# Side-chain chemistry at the interface of a minibinder and a DUF4287 protein

The target is a bacterial protein containing a DUF4287 domain. Its binding site is mostly helical and combines exposed nonpolar patches with histidines, asparagines and lysines.

Target sequence: MTETTKVKGPASYFPSIEKTYEKPIAHWMNVLQDAGPLKHMELVNRLKTEHQIGHGHANALVAAFLTKK

Starting sequence of the 93-residue minibinder: SEEERIVAEVERERRILKRETKELIADPSLSWEEKKDIFEDKDKAFFRLAFLIPPDNPKFKEINDKADRIFERFMRLAEEGVRRDRRRRFGLQ

Predicted starting complex, target first:
């Protein structure tokens, strides 16, 4: 089923993230980079508690961040 | 439809995550550090499936709200449990 004009996975949530928090995805990637060598769950919790990012949005950002590296 | 099947599968997996997390919390054979590692793997696996739901589908918000509660409960218990485990292991205080 891949006649595929659809982005899937965590990146499909990036437009919603940019709209909701009014910042580009690159901003959030920099936040995660600056947090240092933390595990997935710790990065998610950091975004949720320090930046008020919703749970699903935080998971999408962290999944994308860790996969690219 | 494919979208409806994905949503149903993700909701089933969310119910499994809830059950398995309750069992994990209660398991006396595991340290809290071990429980954190297991939970991290479960949470990551769940969201790999959840992100197949299109972002404009309102079911994602409903499912995510429930997953958020599971995560928050686990994290509160794990934070206290890890501190308690470390005090016992390293003695007096």
């Amino acid at each position: 089923m891949t006649e595929t004009t659809k982005v899937k996975g965590p990146a499909s949530y990036f437009p919603s993230i940019e709209k909701t928090y009014e910042k580009p995805i690159a901003h959030w990637m920099n936040v995660l980079q600056d947090a240092g060598p933390l595990k997935h769950m710790e990065l998610v919790n950091r975004l949720k508690t320090e930046h008020q990012i919703g749970h699903g949005h935080a998971n999408a950002l962290v999944a994308a961040f860790l996969t690219k590296k | 439809s494919e979208e409806e099947r994905i949503v149903a599968e993700v909701e089933r997996e969310r119910r499994i995550l809830k059950r398995e997390t309750k069992e994990l919390i209660a398991d006396p054979s595991l340290s809290w550090e071990e429980k954190k590692d297991i939970f991290e793997d479960k949470d990551k696996a769940f969201f790999r499936l959840a992100f197949l739901i299109p972002p404009d589908n309102p079911k994602f918000k409903e499912i995510n709200d429930k997953a958020d509660r599971i995560f928050e409960r686990f994290m509160r218990l794990a934070e206290e449990g890890v501190r308690r485990d470390r005090r016992r292991r390293f003695g007096l205080q």

The binder meets the site with its second and third helices and the loop between them. Each variant is made from the best design so far, called the current lead, and compared with it. All structures are predicted, and every effect comes from comparing computed assessments of the interface, with nothing measured.

## The surface around target Met41

When binder Phe71 to His is introduced into the starting design, predicted binding declines sharply. On the third helix, Phe71 lies against target Met41, Val44, Asn45, Lys48 and His55. Histidine keeps the His55 contact and hydrogen-bonds to Lys48 but gives up the rest, while binder Met75 loses target Asn45. In this setting, the new bond apparently cannot repay the lost packing.

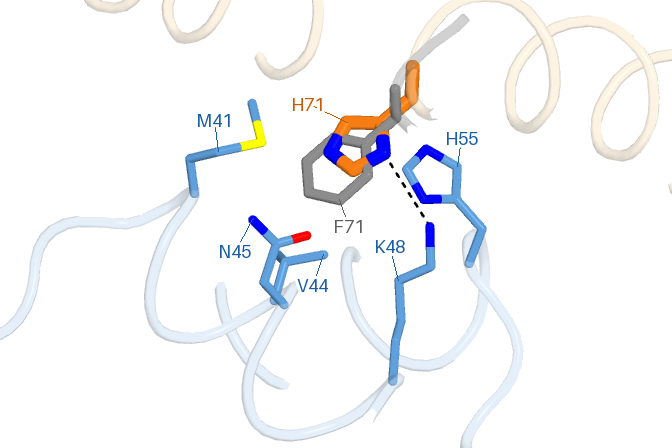
Binder Phe71 (gray) to His (orange), with target Met41, Val44, Asn45, Lys48 and His55 in blue. Dashes in these pictures mark polar contacts in a single prediction; the discussion ignores those that don't recur across predictions.

Should the binder carry Glu40 to Asp, its affinity is expected to rise. Both acids rest against target His40 and Met41 from the second helix, but the shorter aspartate also hydrogen-bonds to their backbone, which plausibly explains the gain. Nearby, binder Asp43 gains a hydrogen bond to target His40, while binder Phe47 loses contact with target Gly56. This variant becomes the current lead.

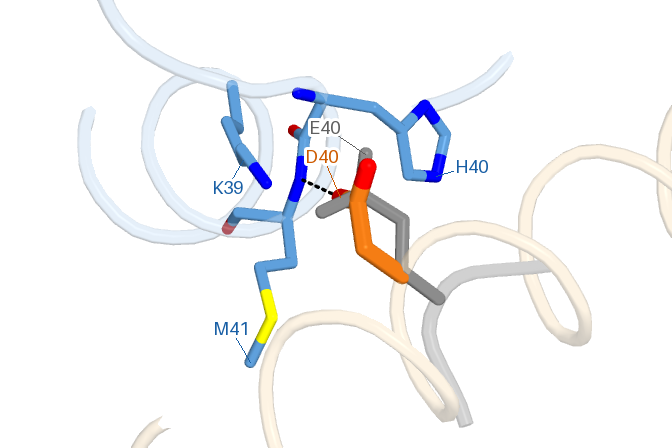
Binder Glu40 to Asp, beside target Lys39, His40 and Met41.

## Along the second and third binder helices

All told, the Phe51 to Met variant is predicted to bind more weakly. Near the end of the second helix, binder Phe51 covers target Gly9, Pro10, Tyr13, Asn59 and Ala60 and shares a backbone hydrogen bond with Gly9. Methionine preserves all of this, so the contacts do not explain the decline. A flexible chain may simply fill the space less well than a rigid ring.

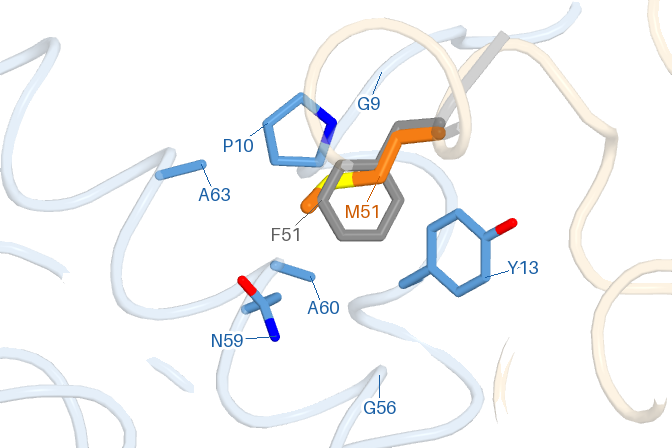
Binder Phe51 to Met, among target residues including Pro10, Tyr13, Asn59 and Ala60.

Judged against the current lead, the variant combining Asp43 to Ser, Asn64 to Asp and Phe71 to His has a firmer predicted hold. Binder Ser43 gives up the hydrogen bond to target His40, which binder Asp40 now supplies, and binder Phe47 regains target Gly56. Asp64, like the asparagine, touches target His55 and bonds to the Gly56 backbone. His71 loses target Val44 but keeps Met41 and His55 and hydrogen-bonds to Asn45, while binder Phe74 and Met75 shed some packing.

The histidine that was costly alone thus sits differently in this background, although no single mutation can be credited. All three are carried forward with Asp40 as the current lead.

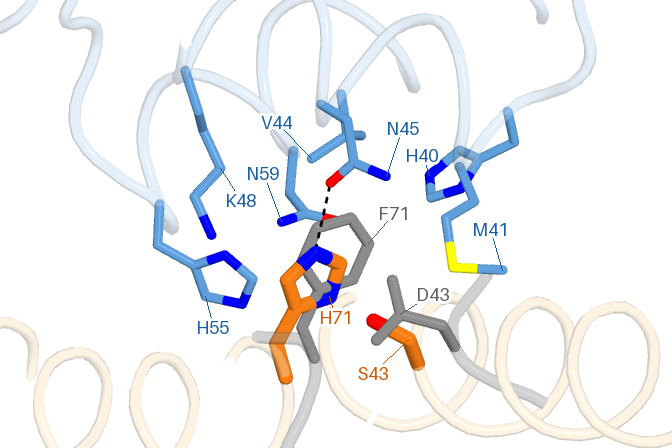
Binder Phe71 to His and Asp43 to Ser, with target residues including His40, Met41, Asn45 and His55.

When Asp40 to Glu is introduced into the current lead, modelled binding holds steady. Glutamate loses the hydrogen bond to target His40 but, unlike in the starting design, reaches the Met41 backbone. That backbone bond may matter more than which acid provides it. The current lead keeps Asp40.

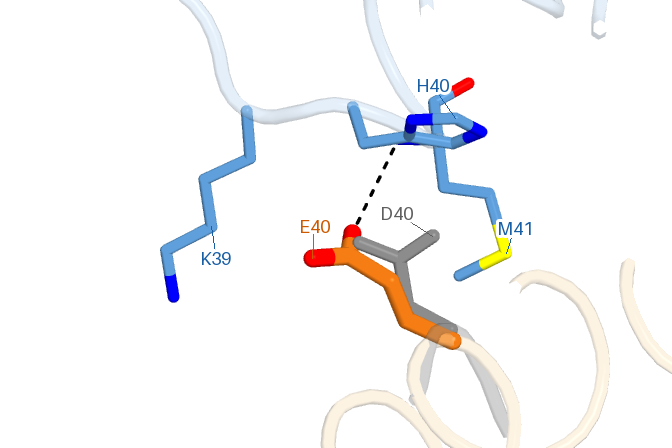
Binder Asp40 to Glu, beside target Lys39, His40 and Met41.

Should the binder carry Phe47 to Met, its predicted affinity falls. From the second helix, the phenyl ring spans target His55, Gly56 and Asn59, whereas methionine reaches only Asn59. Glycine leaves the target's helical backbone exposed, and a broad ring probably covers such a surface better than a narrow chain.

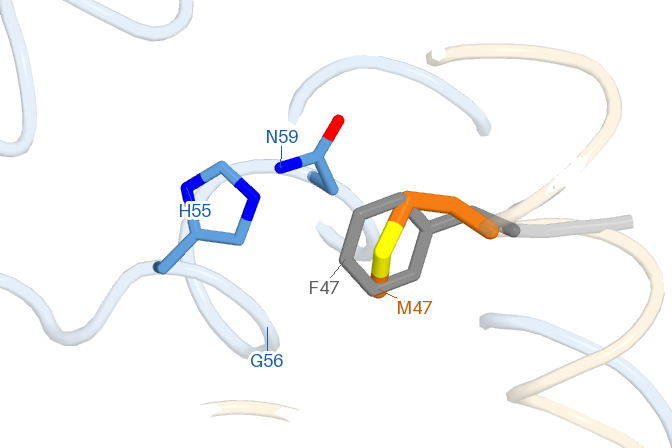
Binder Phe47 to Met, facing target His55, Gly56 and Asn59.

Taken together, Phe39 to Tyr, Asp40 to Glu and Lys44 to Ile leave predicted binding about the same. Binder position 39 still leans on target Met41 and position 44 on target His40, while Glu40 bonds to the backbone of both. This stretch of the second helix seems to tolerate changes that preserve its packing. The current lead stands.

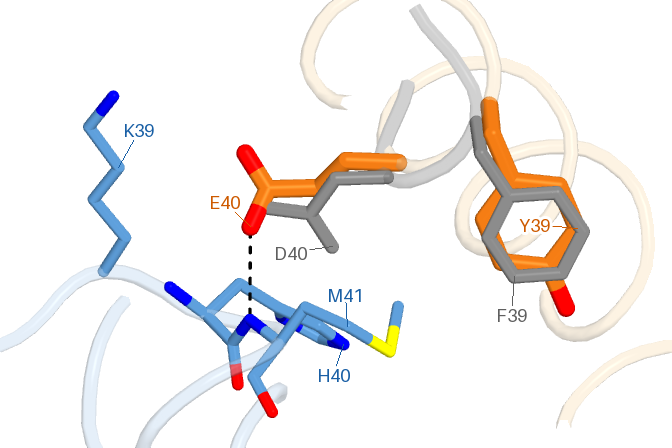
Binder Asp40 to Glu and Phe39 to Tyr, near target Lys39, His40 and Met41.

Relative to the current lead, the variant with Asp40 to Glu, Phe60 to Trp and Asp68 to Ser has a far looser computed hold. On the third helix, Trp60 keeps target Tyr13 but loses Gly56, and Ser68 replaces a salt bridge to target Lys48 with a hydrogen bond. Glu40 loses its bond to target His40, but that was neutral alone, so the other mutations are the likelier causes.

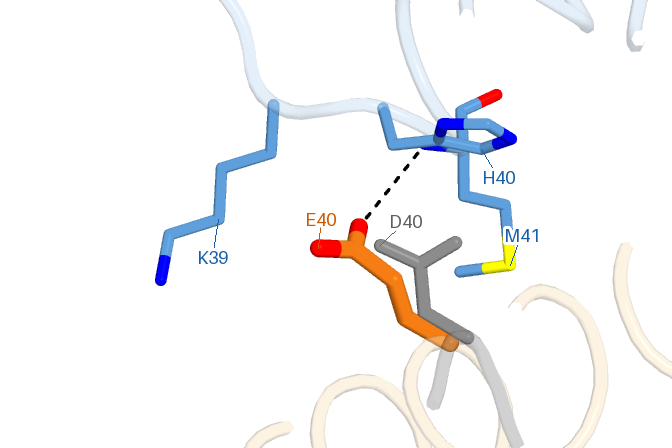
Binder Asp40 to Glu, shown with target Lys39, His40 and Met41.

## The target's N-terminal segment

When Phe51 to Thr is introduced, predicted binding drops steeply. Threonine still meets target Gly9, Pro10 and Tyr13 but falls short of Asn59 and Ala60. Binder Phe47 also trades target His55 for Ala60, and binder Asp40 parts from target His40. The large ring appears to bridge two segments of the target in a way that a small polar residue cannot.

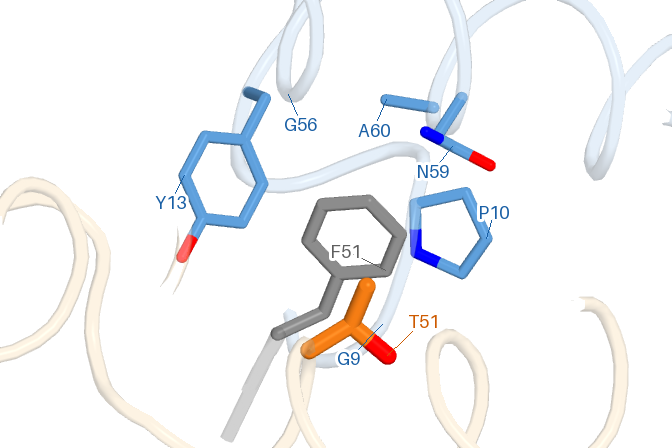
Binder Phe51 to Thr, with target Gly9, Pro10, Tyr13, Gly56, Asn59 and Ala60.

Should the binder carry Leu52 to Asn, its affinity is expected to stay about level. At the end of the second helix, leucine only grazes target Lys8, whereas asparagine hydrogen-bonds to its backbone. Binder Pro55 meanwhile loses target Ser12. A bond at the rim competes with water and may bring little net benefit. The mutation is not retained.

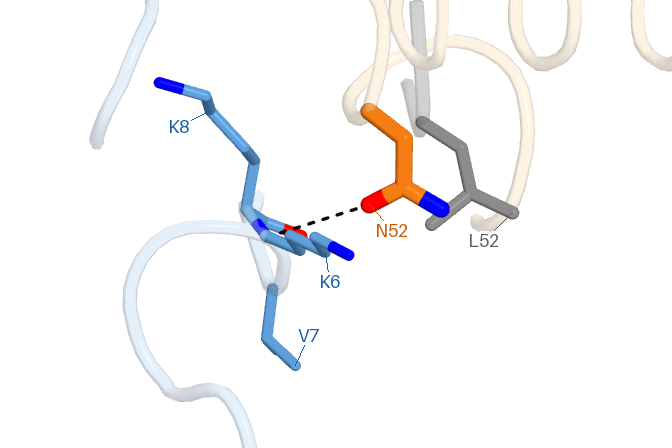
Binder Leu52 to Asn, alongside target Lys6, Val7 and Lys8.

## Around target Lys48 and Tyr13

Overall, the variant with Lys36 to Ala, Phe60 to Leu and Glu72 to Ile is predicted to bind much more weakly. Binder Ala36 scarcely reaches target Met41, Leu60 keeps target Tyr13 but loses Gly56, and Ile72 cannot form the salt bridge to target Lys48. Binder His71 also loses target Met41 and Asn45, although binder Phe74 picks up Met41. The cost cannot be apportioned among the mutations.

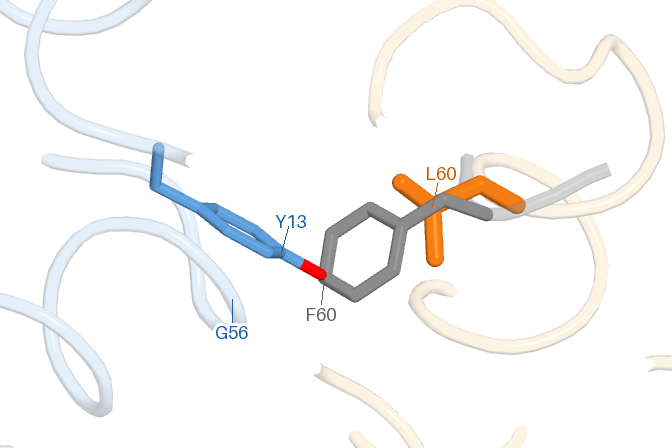
Binder Phe60 to Leu, next to target Tyr13 and Gly56.

Judged against the current lead, the Asp68 to Ser variant has a looser modelled hold. Serine still touches target His55, but its neutral hydroxyl offers target Lys48 only a hydrogen bond in place of a salt bridge. The charge therefore seems useful, since its loss is not offset by a new salt bridge from binder Lys36 to target Glu42 or by binder Met75 regaining target Asn45.

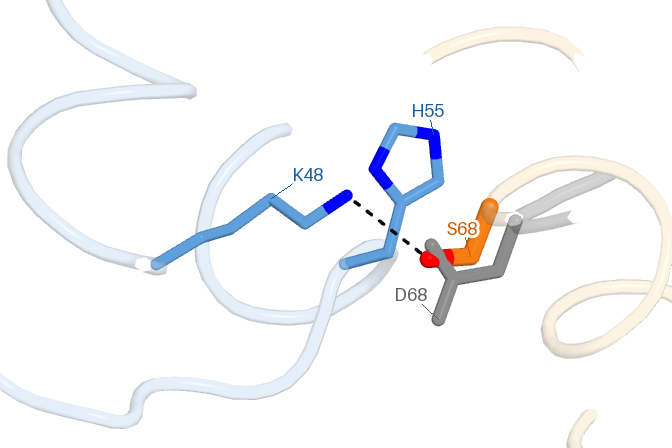
Binder Asp68 to Ser, with target Lys48 and His55.

When Ala50 to Ser is introduced into the second helix, computed binding declines sharply. Either residue makes only glancing contact with target Tyr13, so the contacts leave this result unexplained. Serine's lower helix propensity, or the cost of burying a hydroxyl, might unsettle the turn that carries binder Phe51.

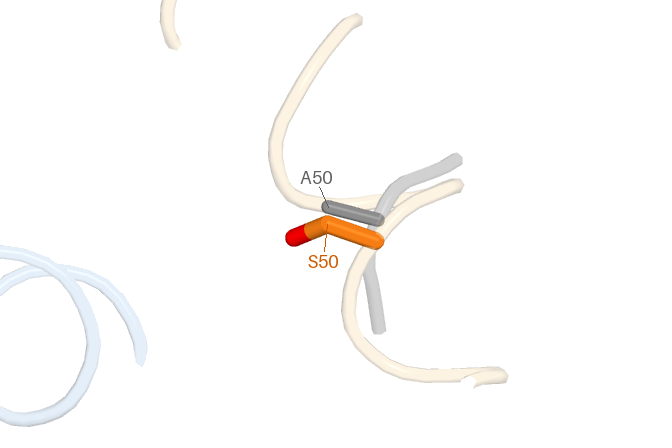
Binder Ala50 to Ser, with no target residue near enough to be drawn.

Should the binder carry Phe39 to Val, Phe51 to Tyr and Ile53 to Gly, its predicted affinity falls greatly. In the current lead, Phe39 touches target Met41, Phe51 lies between target Pro10 and Ala60, and the Ile53 backbone bonds to target Tyr13. The variant cannot be placed reliably on the target, so its contacts are unknown. Reduced packing, an added hydroxyl and a more flexible loop are all possible causes.

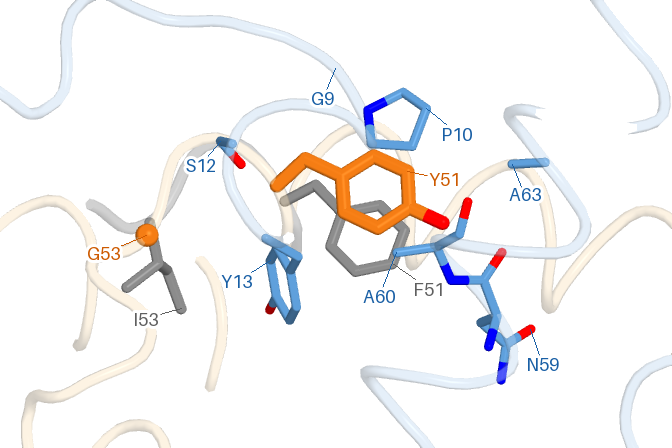
Binder Phe51 to Tyr and Ile53 to Gly, with target residues including Pro10, Tyr13 and Asn59.

All told, Phe51 to Met, now made in the lead carrying Ser43, Asp64 and His71, gives much weaker predicted binding. Methionine again keeps the ring's neighbours, but binder Asp40 loses its hydrogen bond to target His40 and binder His71 loses target Met41. These distant changes suggest that shape at position 51 helps seat the whole binder.

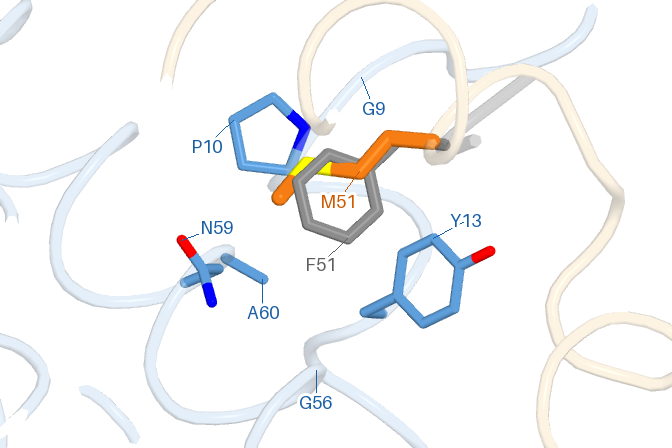
Binder Phe51 to Met, with target Gly9, Pro10, Tyr13, Gly56, Asn59 and Ala60.

## The binder's helices and connecting loop

Compared with the current lead, the variant with Glu13 to Arg, Lys22 to Glu and Asp40 to Glu has a predicted hold that is neither clearly firmer nor looser. Binder positions 13 and 22, on the first helix, make no persistent target contact before or after. Glu40 again keeps the bond to the target's Met41 backbone and loses that to His40, while binder Lys36 leaves Met41. None of these mutations is carried forward.

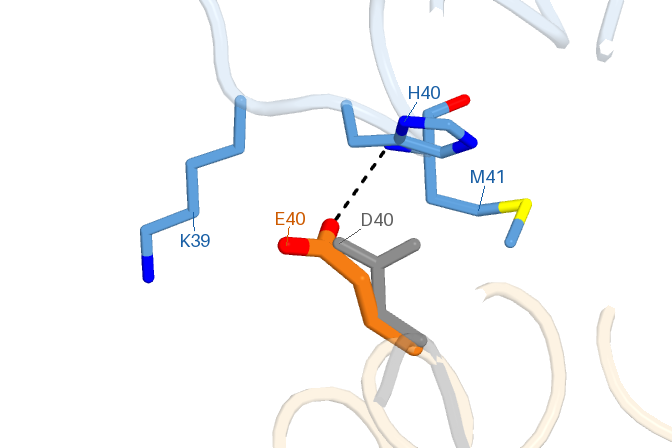
Binder Asp40 to Glu, near target Lys39, His40 and Met41.

When Phe47 to Leu, Pro55 to Val and Phe60 to Trp are introduced together, predicted binding declines steeply. Leu47 exchanges target His55 and Gly56 for His40, which binder Asp40 loses, and Val55 in the loop shifts from target Ser12 to Ser16. Trp60 and the binder's Ala50 backbone gain hydrogen bonds to target Tyr13, and binder Phe51 reaches target Ala63. These additions apparently fail to compensate for the rearrangement, although no mutation is isolated.

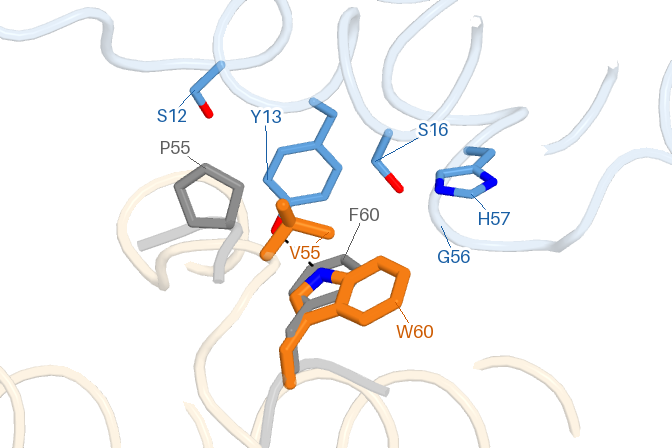
Binder Phe60 to Trp and Pro55 to Val, with target Ser12, Tyr13, Ser16, Gly56 and His57.

## The interface as a whole

The best design carries Glu40 to Asp, Asp43 to Ser, Asn64 to Asp and Phe71 to His. Its interface is modelled with confidence, and its predicted binding is far better than that of the starting design.

Final sequence: SEEERIVAEVERERRILKRETKELIADPSLSWEEKKDIFDDKSKAFFRLAFLIPPDNPKFKEIDDKADRIHERFMRLAEEGVRRDRRRRFGLQ

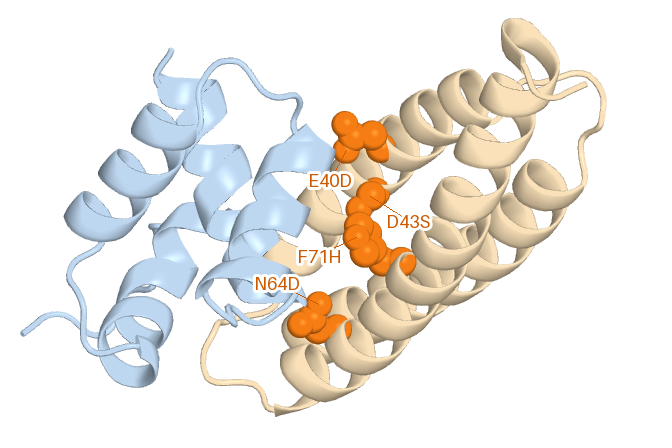
The final complex, with the target in pale blue, the binder in pale orange and the side chains that differ from the start as orange spheres.

The predictions favor phenylalanine at binder position 51, bridging target Pro10 and Tyr13 to Asn59 and Ala60, and at position 47, covering target His55, Gly56 and Asn59. They also favor alanine at 50, an acid at 40 that reaches the target's Met41 backbone, and an acid at 68 paired with target Lys48. Binder Phe60, Glu72 and the loop residues Ile53 and Pro55 appear worth keeping, although they were changed only in combinations. His71 is supported only in company with Asp40, Ser43 and Asp64.

Some latitude appears at binder positions 39, 44 and 52 and at 13 and 22 on the first helix. The predictions disfavor replacing the central rings with flexible or small side chains, removing negative charge opposite target Lys48, and giving up broad packing merely to add a hydrogen bond.